Designing an antibody Fv against a hydrogenase maturation factor

The target is a hydrogenase maturation factor from Sulfolobaceae: MCLSFPARVVQVEDPIAFVDYGNNVIEPVLLNGFEDIKEGDYVVVSYGMIMEKISEEEFREMLKYEEELARVVQDV

The starting Fv, numbered sequentially along each chain, is: VH: EVQLVQSGAEVKKPGASVKVSCKASGYTFIYDNIHWVRQAPGQGLEWIGYIFLFNGRTTYRRKFQGRVTMTADTSTSTVYMELSSLRSEDTAVYYCAREDRRRGYIRSLGYWGQGTLVTVSS VL: DVQVTQSPSSLSASVGDRVTITCRSSQSLLSSYGSNRLSWYLHKPGKAPQLLIYEASKRASGVPDRFSGSGSGTDFTLTISSLQPEDFATYYCQQGYDKPFTFGQGTKVEIK

The two are predicted to dock like this:
């Protein structure tokens, strides 16, 4: 099982991308060989590196799922 | 709290080189950029370029390409800017400035050194 | 190169006055991320420049509430709601959208 987090690219400084996980905290991650990552792109991050470029729609769905999981944990 | 402390004023003749240092006191975050900006007497601010501390990669404004060299010594938390083939129009106060990404200062210069006056005269 | 132009070049004001400075860019500074790459700085002779506003409208750490930034795209405004004695300085806007980074020519705010 791999923990994967949706994020949005705020800035690229090769070989690093600076990403926002939706909490307004900017974190460095490795580009991991991706050559086409740009500011504004949506990505999946695991193990401190970009694993996949995703669509805005996929990003929103992943964030929505995370919010639902957080709500379930709180209602215990 | 991080401060940038620069080396002292320099007086140089045309054709010489100058090397200005910029030391970060305390912790240095290796994912930041250190920029250099200068201000000639009676003029505005002019961006020179920056160095990415993570891997030492540099980006220079075209007019300085070939005359400027930026380096970093991570063991001493010090960045250097060397400007060669000096001319009288290079007389200016030179500032180092930090792009502090953890504070969200993206493409903005959040912390500045006190400045180093470089005077080029015959 | 992206150019930014400030207005006015100088102004005279009294303590307590509302001061407005504009910055106009030769092209849009709105990034694909959705942030305007426009910053404002305060600079006094003999001192380091100080970041006031980043991303057009966000106050930097430690900057008083009287400073505010607004605007998007090509037109931006710095407002000082009630000028204080320490606010007499030269103000610069800076675009960070594209390299080289460029600064406005400056606006000198002087005591009347």
């Amino acid at each position: 099982m791999c923990l994967s987090f949706p994020a949005r690219v705020v800035q690229v400084e090769d070989p690093i991308a600076f990403v926002d996980y939706g909490n307004n905290v900017i974190e460095p991650v490795l580009l991991n060989g991706f050559e086409d990552i740009k500011e504004g792109d949506y990505v999946v991050v695991s193990y401190g590196m970009i694993m996949e470029k995703i669509s805005e729609e996929e990003f929103r769905e992943m964030l929505k799922y995370e919010e639902e999981l957080a709500r379930v944990v709180q209602d215990v | 709290e991080v401060q940038l402390v620069q080396s002292g004023a320099e007086v140089k003749k045309p054709g010489a080189s100058v090397k200005v240092s910029c030391k970060a006191s305390g912790y240095t975050f290796i994912y930041d950029n250190i920029h250099w900006v200068r201000q000639a007497p009676g003029q505005g601010l002019e961006w020179i370029g920056y160095i990415f501390l993570f891997n030492g990669r540099t980006t220079y404004r075209r007019k300085f390409q070939g005359r400027v060299t930026m380096t970093a010594d991570t063991s001493t938390s010090t960045v250097y800017m060397e400007l060669s083939s000096l001319r009288s129009e290079d007389t200016a106060v030179y500032y180092c400035a930090r792009e502090d990404r953890r504070r969200g200062y993206i493409r903005s210069l959040g912390y500045w050194g006190q400045g180093t006056l470089v005077t080029v005269s015959s | 190169d992206v150019q930014v132009t400030q207005s006015p070049s100088s102004l005279s004001a009294s303590v307590g006055d509302r001061v407005t400075i504009t910055c106009r860019s030769s092209q849009s500074l709105l990034s694909s991320y959705g942030s305007n790459r426009l910053s404002w700085y305060l600079h006094k002779p003999g001192k380091a420049p100080q970041l006031l506003i980043y991303e057009a409208s966000k106050r930097a750490s430690g900057v008083p509430d009287r400073f505010s930034g607004s605007g998007s795209g090509t037109d931006f405004t710095l407002t000082i709601s009630s000028l204080q004695p320490e606010d007499f300085a030269t103000y610069y806007c800076q675009q960070g959208y594209d390299k080289p980074f460029t600064f406005g020519q400056g606006t000198k705010v002087e005591i009347k």

All structures and binding effects here are predictions from computer-built interfaces, not measurements.

1. Q: Does heavy-chain F52->N make the antibody bind the target better? A: No, predicted binding is far worse. In the starting design, this CDR-H2 phenylalanine rests against target strand residues E13 and I16. Asparagine is smaller and polar, so it probably cannot replace that packing, but the variant yields no reliable bound structure to inspect.

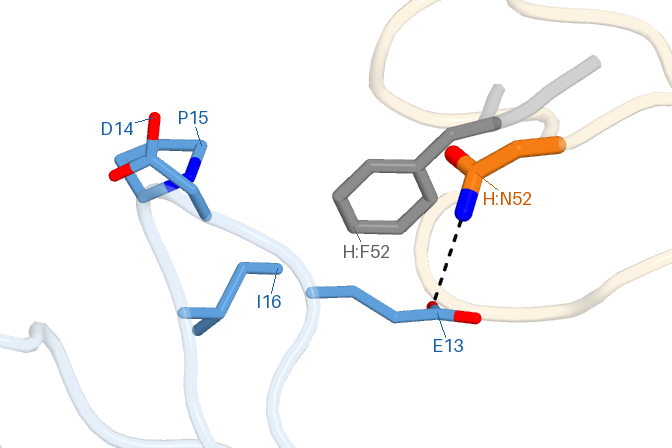
Heavy-chain F52->N, with the old side chain in gray, the new one in orange, and target E13, D14, P15 and I16 in blue. Only one of the repeated predictions is pictured each time, with dashes for its possible hydrogen bonds; some don't hold up in repeat predictions, and the text doesn't count them.

2. Q: Is binding preserved in the heavy-chain R101->P variant? A: Yes, predicted binding is essentially preserved. The CDR-H3 arginine hydrogen-bonds to target Q11, forms a salt bridge with E13 and touches F18; proline keeps only the last contact. Heavy-chain R57 newly reaches target D14, and heavy-chain R102 reaches target E27 and P28, which may compensate. The mutation is not kept.

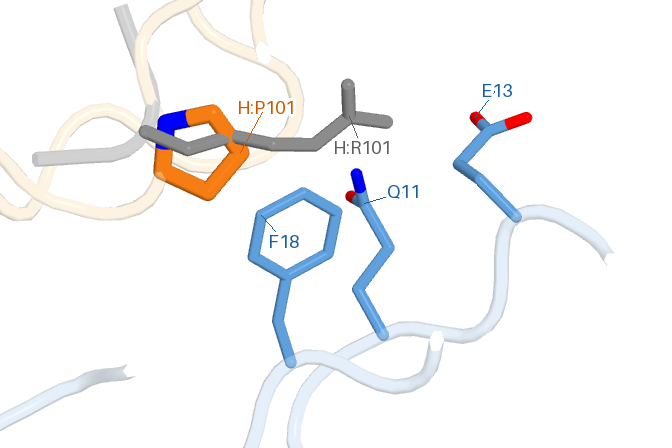
Heavy-chain R101->P beside target Q11, E13 and F18.

3. Q: Does heavy-chain F52->T strengthen or weaken the complex? A: It greatly weakens the modelled complex. Threonine only grazes target E13 and loses I16, suggesting that it is too short to fill the ring's space. A new salt bridge between heavy-chain R102 and target E27 does not rescue it.

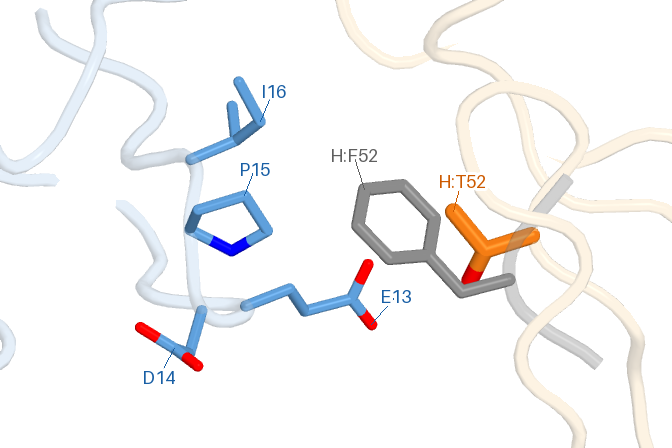
Heavy-chain F52->T with target E13, D14, P15 and I16.

4. Q: With heavy-chain I106->P, is binding tightened or loosened? A: Loosened, by the prediction. This CDR-H3 isoleucine lies against target Q11, which proline hardly reaches. Heavy-chain R101 also loses its hydrogen bond to Q11, although it and heavy-chain R107 now pack there. Proline may both remove useful bulk and distort the loop.

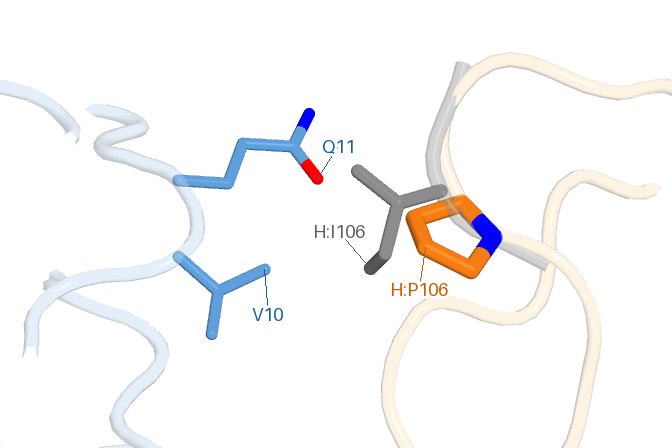
Heavy-chain I106->P near target V10 and Q11.

5. Q: Does light-chain S32->R make the antibody bind better? A: No, predicted binding stays about the same. This CDR-L1 position keeps its backbone hydrogen bond to target R8, while arginine adds a hydrogen bond to the target E39 backbone and a salt bridge with D41. The cost of desolvating and immobilizing arginine may cancel those gains. Serine stays.

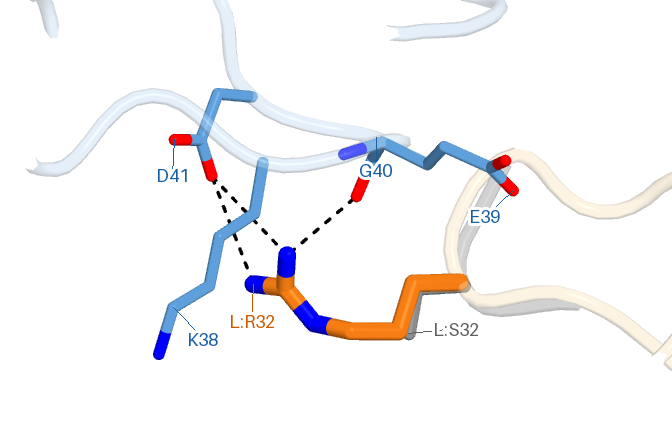
Light-chain S32->R alongside target K38, E39, G40 and D41.

6. Q: Is binding preserved in the heavy-chain F52->R variant? A: No, it is predicted to fall sharply. Arginine could in principle pair with target E13, but no dependable binding arrangement emerges. A flexible, charged side chain is probably a poor substitute for a ring against nonpolar target I16.

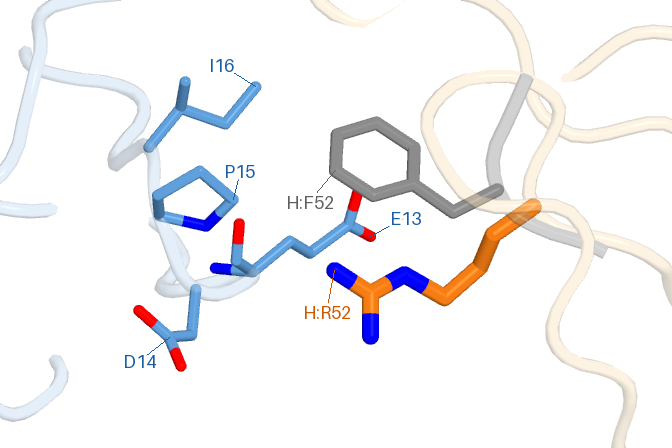
Heavy-chain F52->R near target E13, D14, P15 and I16.

7. Q: Does light-chain S31->H strengthen or weaken the complex? A: It weakens it in the model. The CDR-L1 serine only brushes target loop residue E39, whereas histidine packs against it and forms a hydrogen bond. These added contacts do not explain the decline.

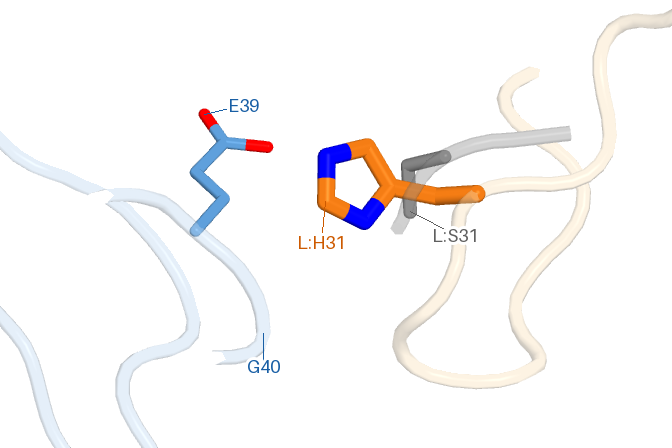
Light-chain S31->H beside target E39 and G40.

8. Q: With heavy-chain F52->I, is binding tightened or loosened? A: Loosened, as computed. Isoleucine still meets target E13 but misses I16, and heavy-chain Y50 loses both its hydrogen bond and its packing with target E13. The penalty is milder than with asparagine, threonine or arginine, suggesting that hydrophobic bulk does part of the ring's job.

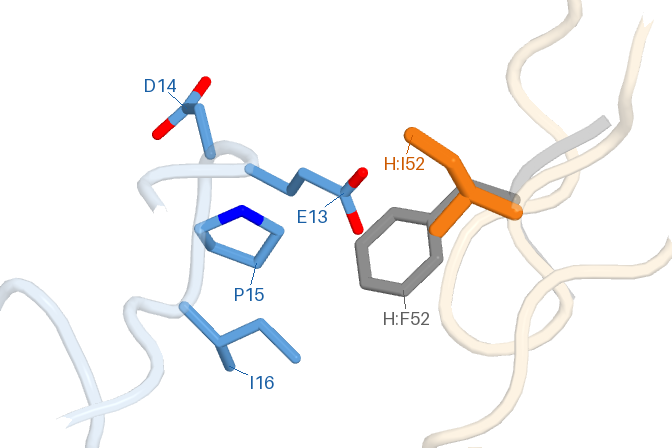
Heavy-chain F52->I with target E13, D14, P15 and I16.

9. Q: Does heavy-chain F52->W make the antibody bind better? A: No, it is expected to bind worse. Tryptophan covers target D14 and P15 as well as E13 and I16. However, heavy-chain Y50 stops packing against target E13, and heavy-chain E99 loses its hydrogen bond to target Q11. The larger ring may disturb the surrounding fit.

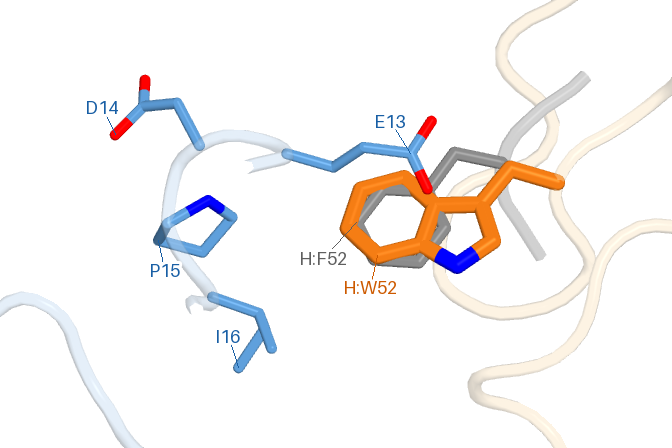
Heavy-chain F52->W alongside target E13, D14, P15 and I16.

10. Q: Is binding preserved in the light-chain S31->K variant? A: Yes, computed binding is essentially unchanged. Lysine turns a glancing contact with target E39 into a salt bridge, but heavy-chain R107 switches from target E39 to E13, and light-chain Y33 loses its backbone hydrogen bond to target R8. The trade seems even, and the starting design remains the running best.

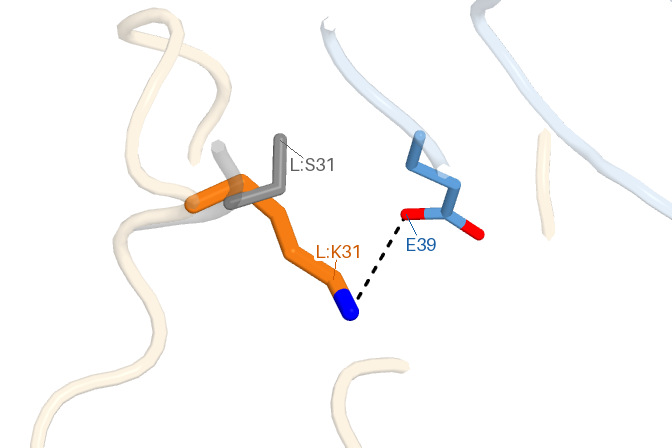
Light-chain S31->K next to target E39.

11. Q: Does heavy-chain R107->E strengthen or weaken the complex? A: It strengthens the predicted complex. This CDR-H3 position exchanges a salt bridge with target E39 for a hydrogen bond to Q11. Heavy-chain R102 gains a salt bridge with target E27 and contact with P28, while light-chain Y33 settles against target E39. Reversing one charge may help this arginine-rich loop sit better. The variant becomes the running best.

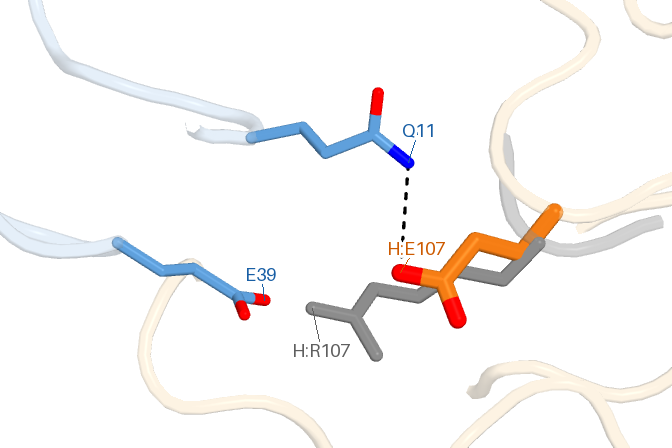
Heavy-chain R107->E with target Q11 and E39.

12. Q: With heavy-chain N33->S added, is binding tightened or loosened? A: Tightened, according to the model. The CDR-H1 asparagine hydrogen-bonds to target E13, whereas serine makes no lasting target contact. Heavy-chain F52 now also reaches target F18, though heavy-chain R102 leaves target P28. The smaller residue may give the phenylalanine room to settle. The running best now carries this mutation and heavy-chain R107->E.

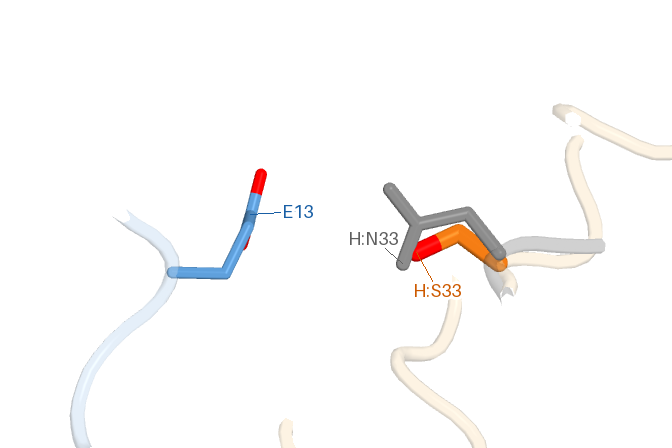
Heavy-chain N33->S next to target E13.

13. Q: Does heavy-chain I106->T make the antibody bind better? A: No, predicted binding drops. In the running best, isoleucine lies against both target V10 and Q11. Threonine keeps only Q11, so the likely cost is the lost hydrophobic contact with the valine.

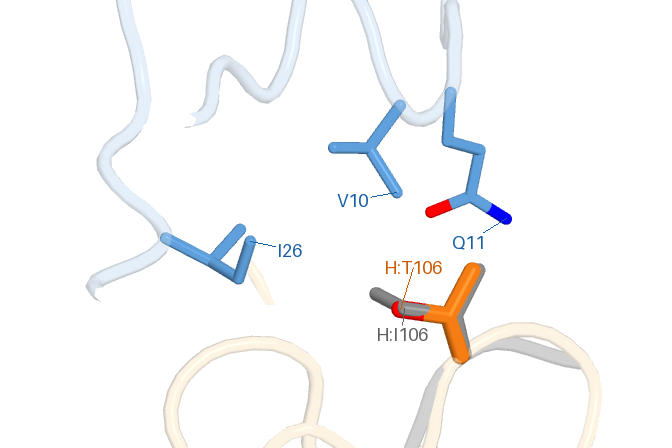
Heavy-chain I106->T near target V10, Q11 and I26.

14. Q: Is binding preserved in the heavy-chain R101->Y variant? A: No, modelled binding is reduced. Tyrosine spreads over target F18, I26, E27 and P28 but gives up arginine's hydrogen bond to Q11 and salt bridge with E13. Heavy-chain E99 also loses its bond to target Q11, and heavy-chain F52 leaves target F18. Broader packing apparently cannot repay these losses.

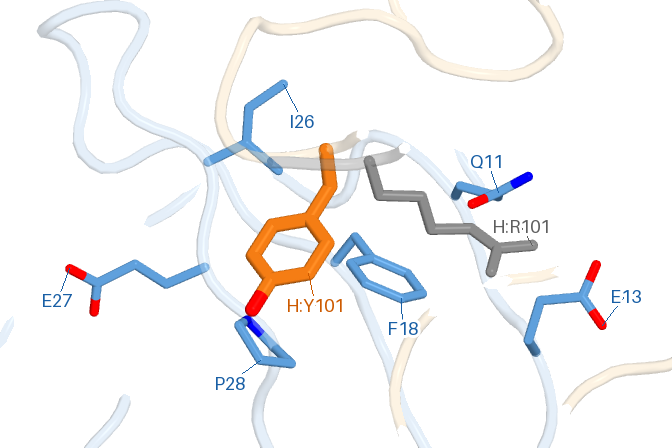
Heavy-chain R101->Y with target Q11, E13, F18, I26, E27 and P28.

15. Q: Does light-chain R37->W strengthen or weaken the complex? A: It is predicted to do neither. The CDR-L1 arginine hydrogen-bonds to the target V10 backbone and forms a salt bridge with E39. Tryptophan instead packs against V10 and hydrogen-bonds to E39, so different chemistry seems to serve the same two partners equally well. Arginine stays.

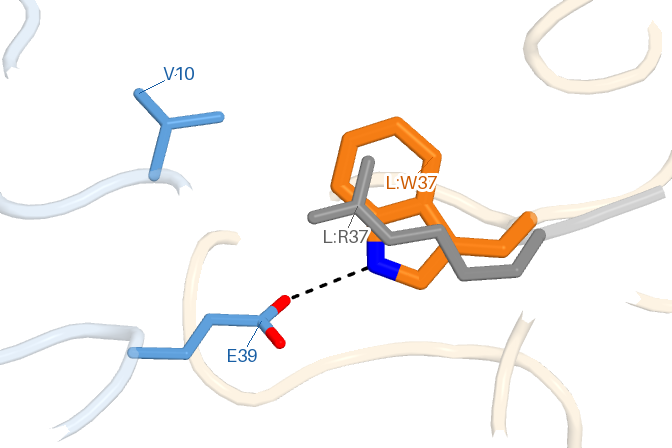
Light-chain R37->W beside target V10 and E39.

16. Q: With heavy-chain F52->K, is binding tightened or loosened? A: Greatly loosened, by the prediction. Phenylalanine now contacts target E13, I16 and F18, and the lysine variant cannot be placed on the target with confidence. As with arginine, positive charge seems no replacement for the ring, despite the nearby glutamate.

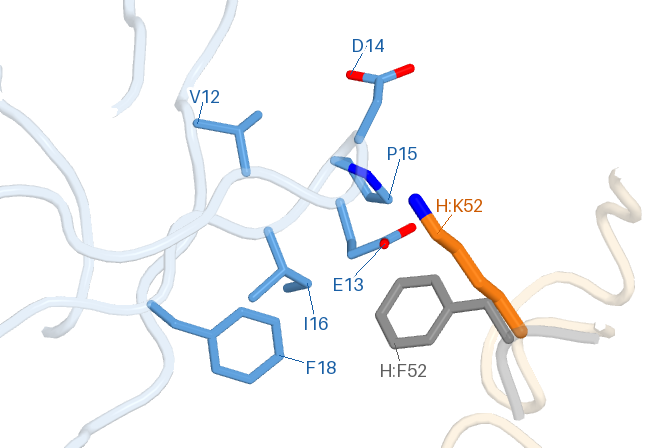
Heavy-chain F52->K, overlaid on the earlier design's pose, with target V12, E13, D14, P15, I16 and F18.

17. Q: Does heavy-chain R101->P make the current running best bind better? A: No, predicted binding is far worse. Proline again keeps target F18 and loses Q11 and E13, and heavy-chain F52 also slips off target F18. The same mutation is neutral in step 2. Perhaps the salt bridge to target E13 matters more without heavy-chain N33 bonding there, but the backgrounds differ by two mutations, so the cause is not isolated.

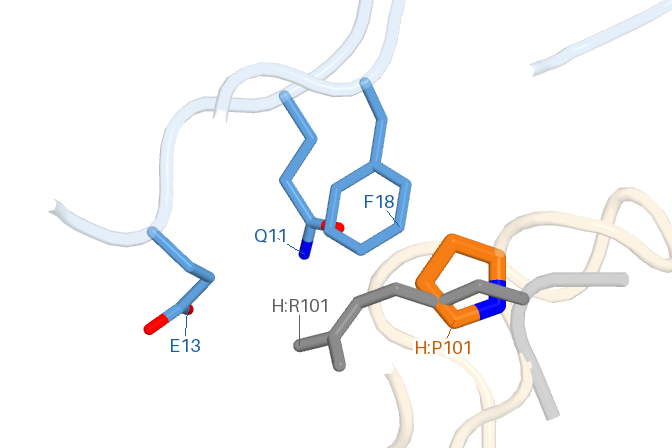
Heavy-chain R101->P near target Q11, E13 and F18.

18. Q: Is binding preserved when the running best takes heavy-chain I106->P? A: No, computed binding is greatly reduced. Isoleucine's packing against target V10 and Q11 dwindles to a faint touch. Light-chain S31 loses a hydrogen bond to target E39, and light-chain Y33 loses its packing there, suggesting that the disturbance spreads across both chains.

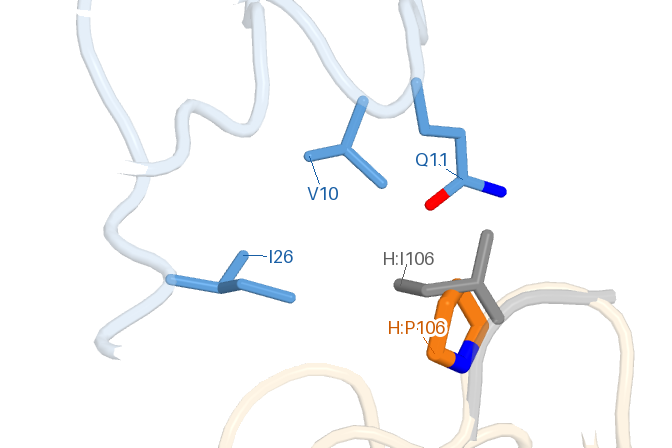
Heavy-chain I106->P with target V10, Q11 and I26.

The overall best design carries heavy-chain N33->S + R107->E and is predicted to bind better than the start, with moderate confidence in its modelled interface. Its sequence is: VH: EVQLVQSGAEVKKPGASVKVSCKASGYTFIYDSIHWVRQAPGQGLEWIGYIFLFNGRTTYRRKFQGRVTMTADTSTSTVYMELSSLRSEDTAVYYCAREDRRRGYIESLGYWGQGTLVTVSS VL: DVQVTQSPSSLSASVGDRVTITCRSSQSLLSSYGSNRLSWYLHKPGKAPQLLIYEASKRASGVPDRFSGSGSGTDFTLTISSLQPEDFATYYCQQGYDKPFTFGQGTKVEIK

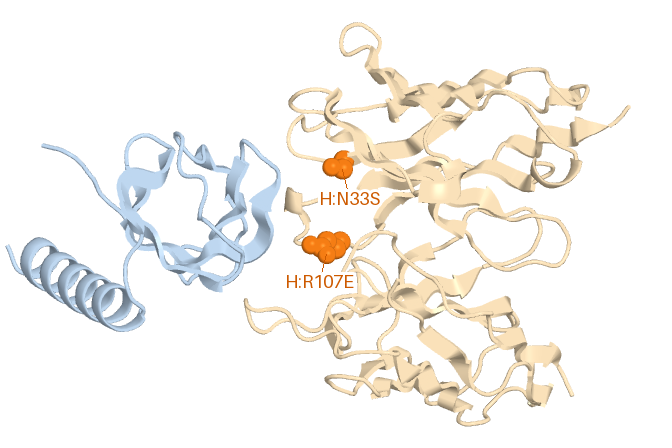
The whole final complex, with the target in pale blue, the antibody in pale orange and the side chains that differ from the start as orange spheres.

The predictions favor an antibody that combines close packing on the target's strands with polar contacts to target Q11 and E13. Heavy-chain Y31, F52 and F54 together cover target P15, I16, F18 and P28. Heavy-chain position 52 prefers phenylalanine over every smaller, larger or charged replacement tried. At heavy-chain 106, hydrophobic isoleucine suits target V10 and Q11 better than threonine or proline. In the best design, heavy-chain 101 favors arginine, which links target Q11, E13 and F18, over tyrosine or proline.

The models also favor a small serine at heavy-chain 33 and glutamate over arginine at heavy-chain 107. Heavy-chain Y50 and E99 bond to target E13 and Q11 respectively, and light-chain Y33 touches target R8, V10, D20 and E39, although no step tests these three positions. Elsewhere, CDR-L1 is fairly tolerant: light-chain K31, R32 and W37 each leave predicted binding about the same, while H31 lowers it. Avoid judging a mutation by its added contacts alone, or assuming that one tolerated in an earlier design stays harmless after other positions change.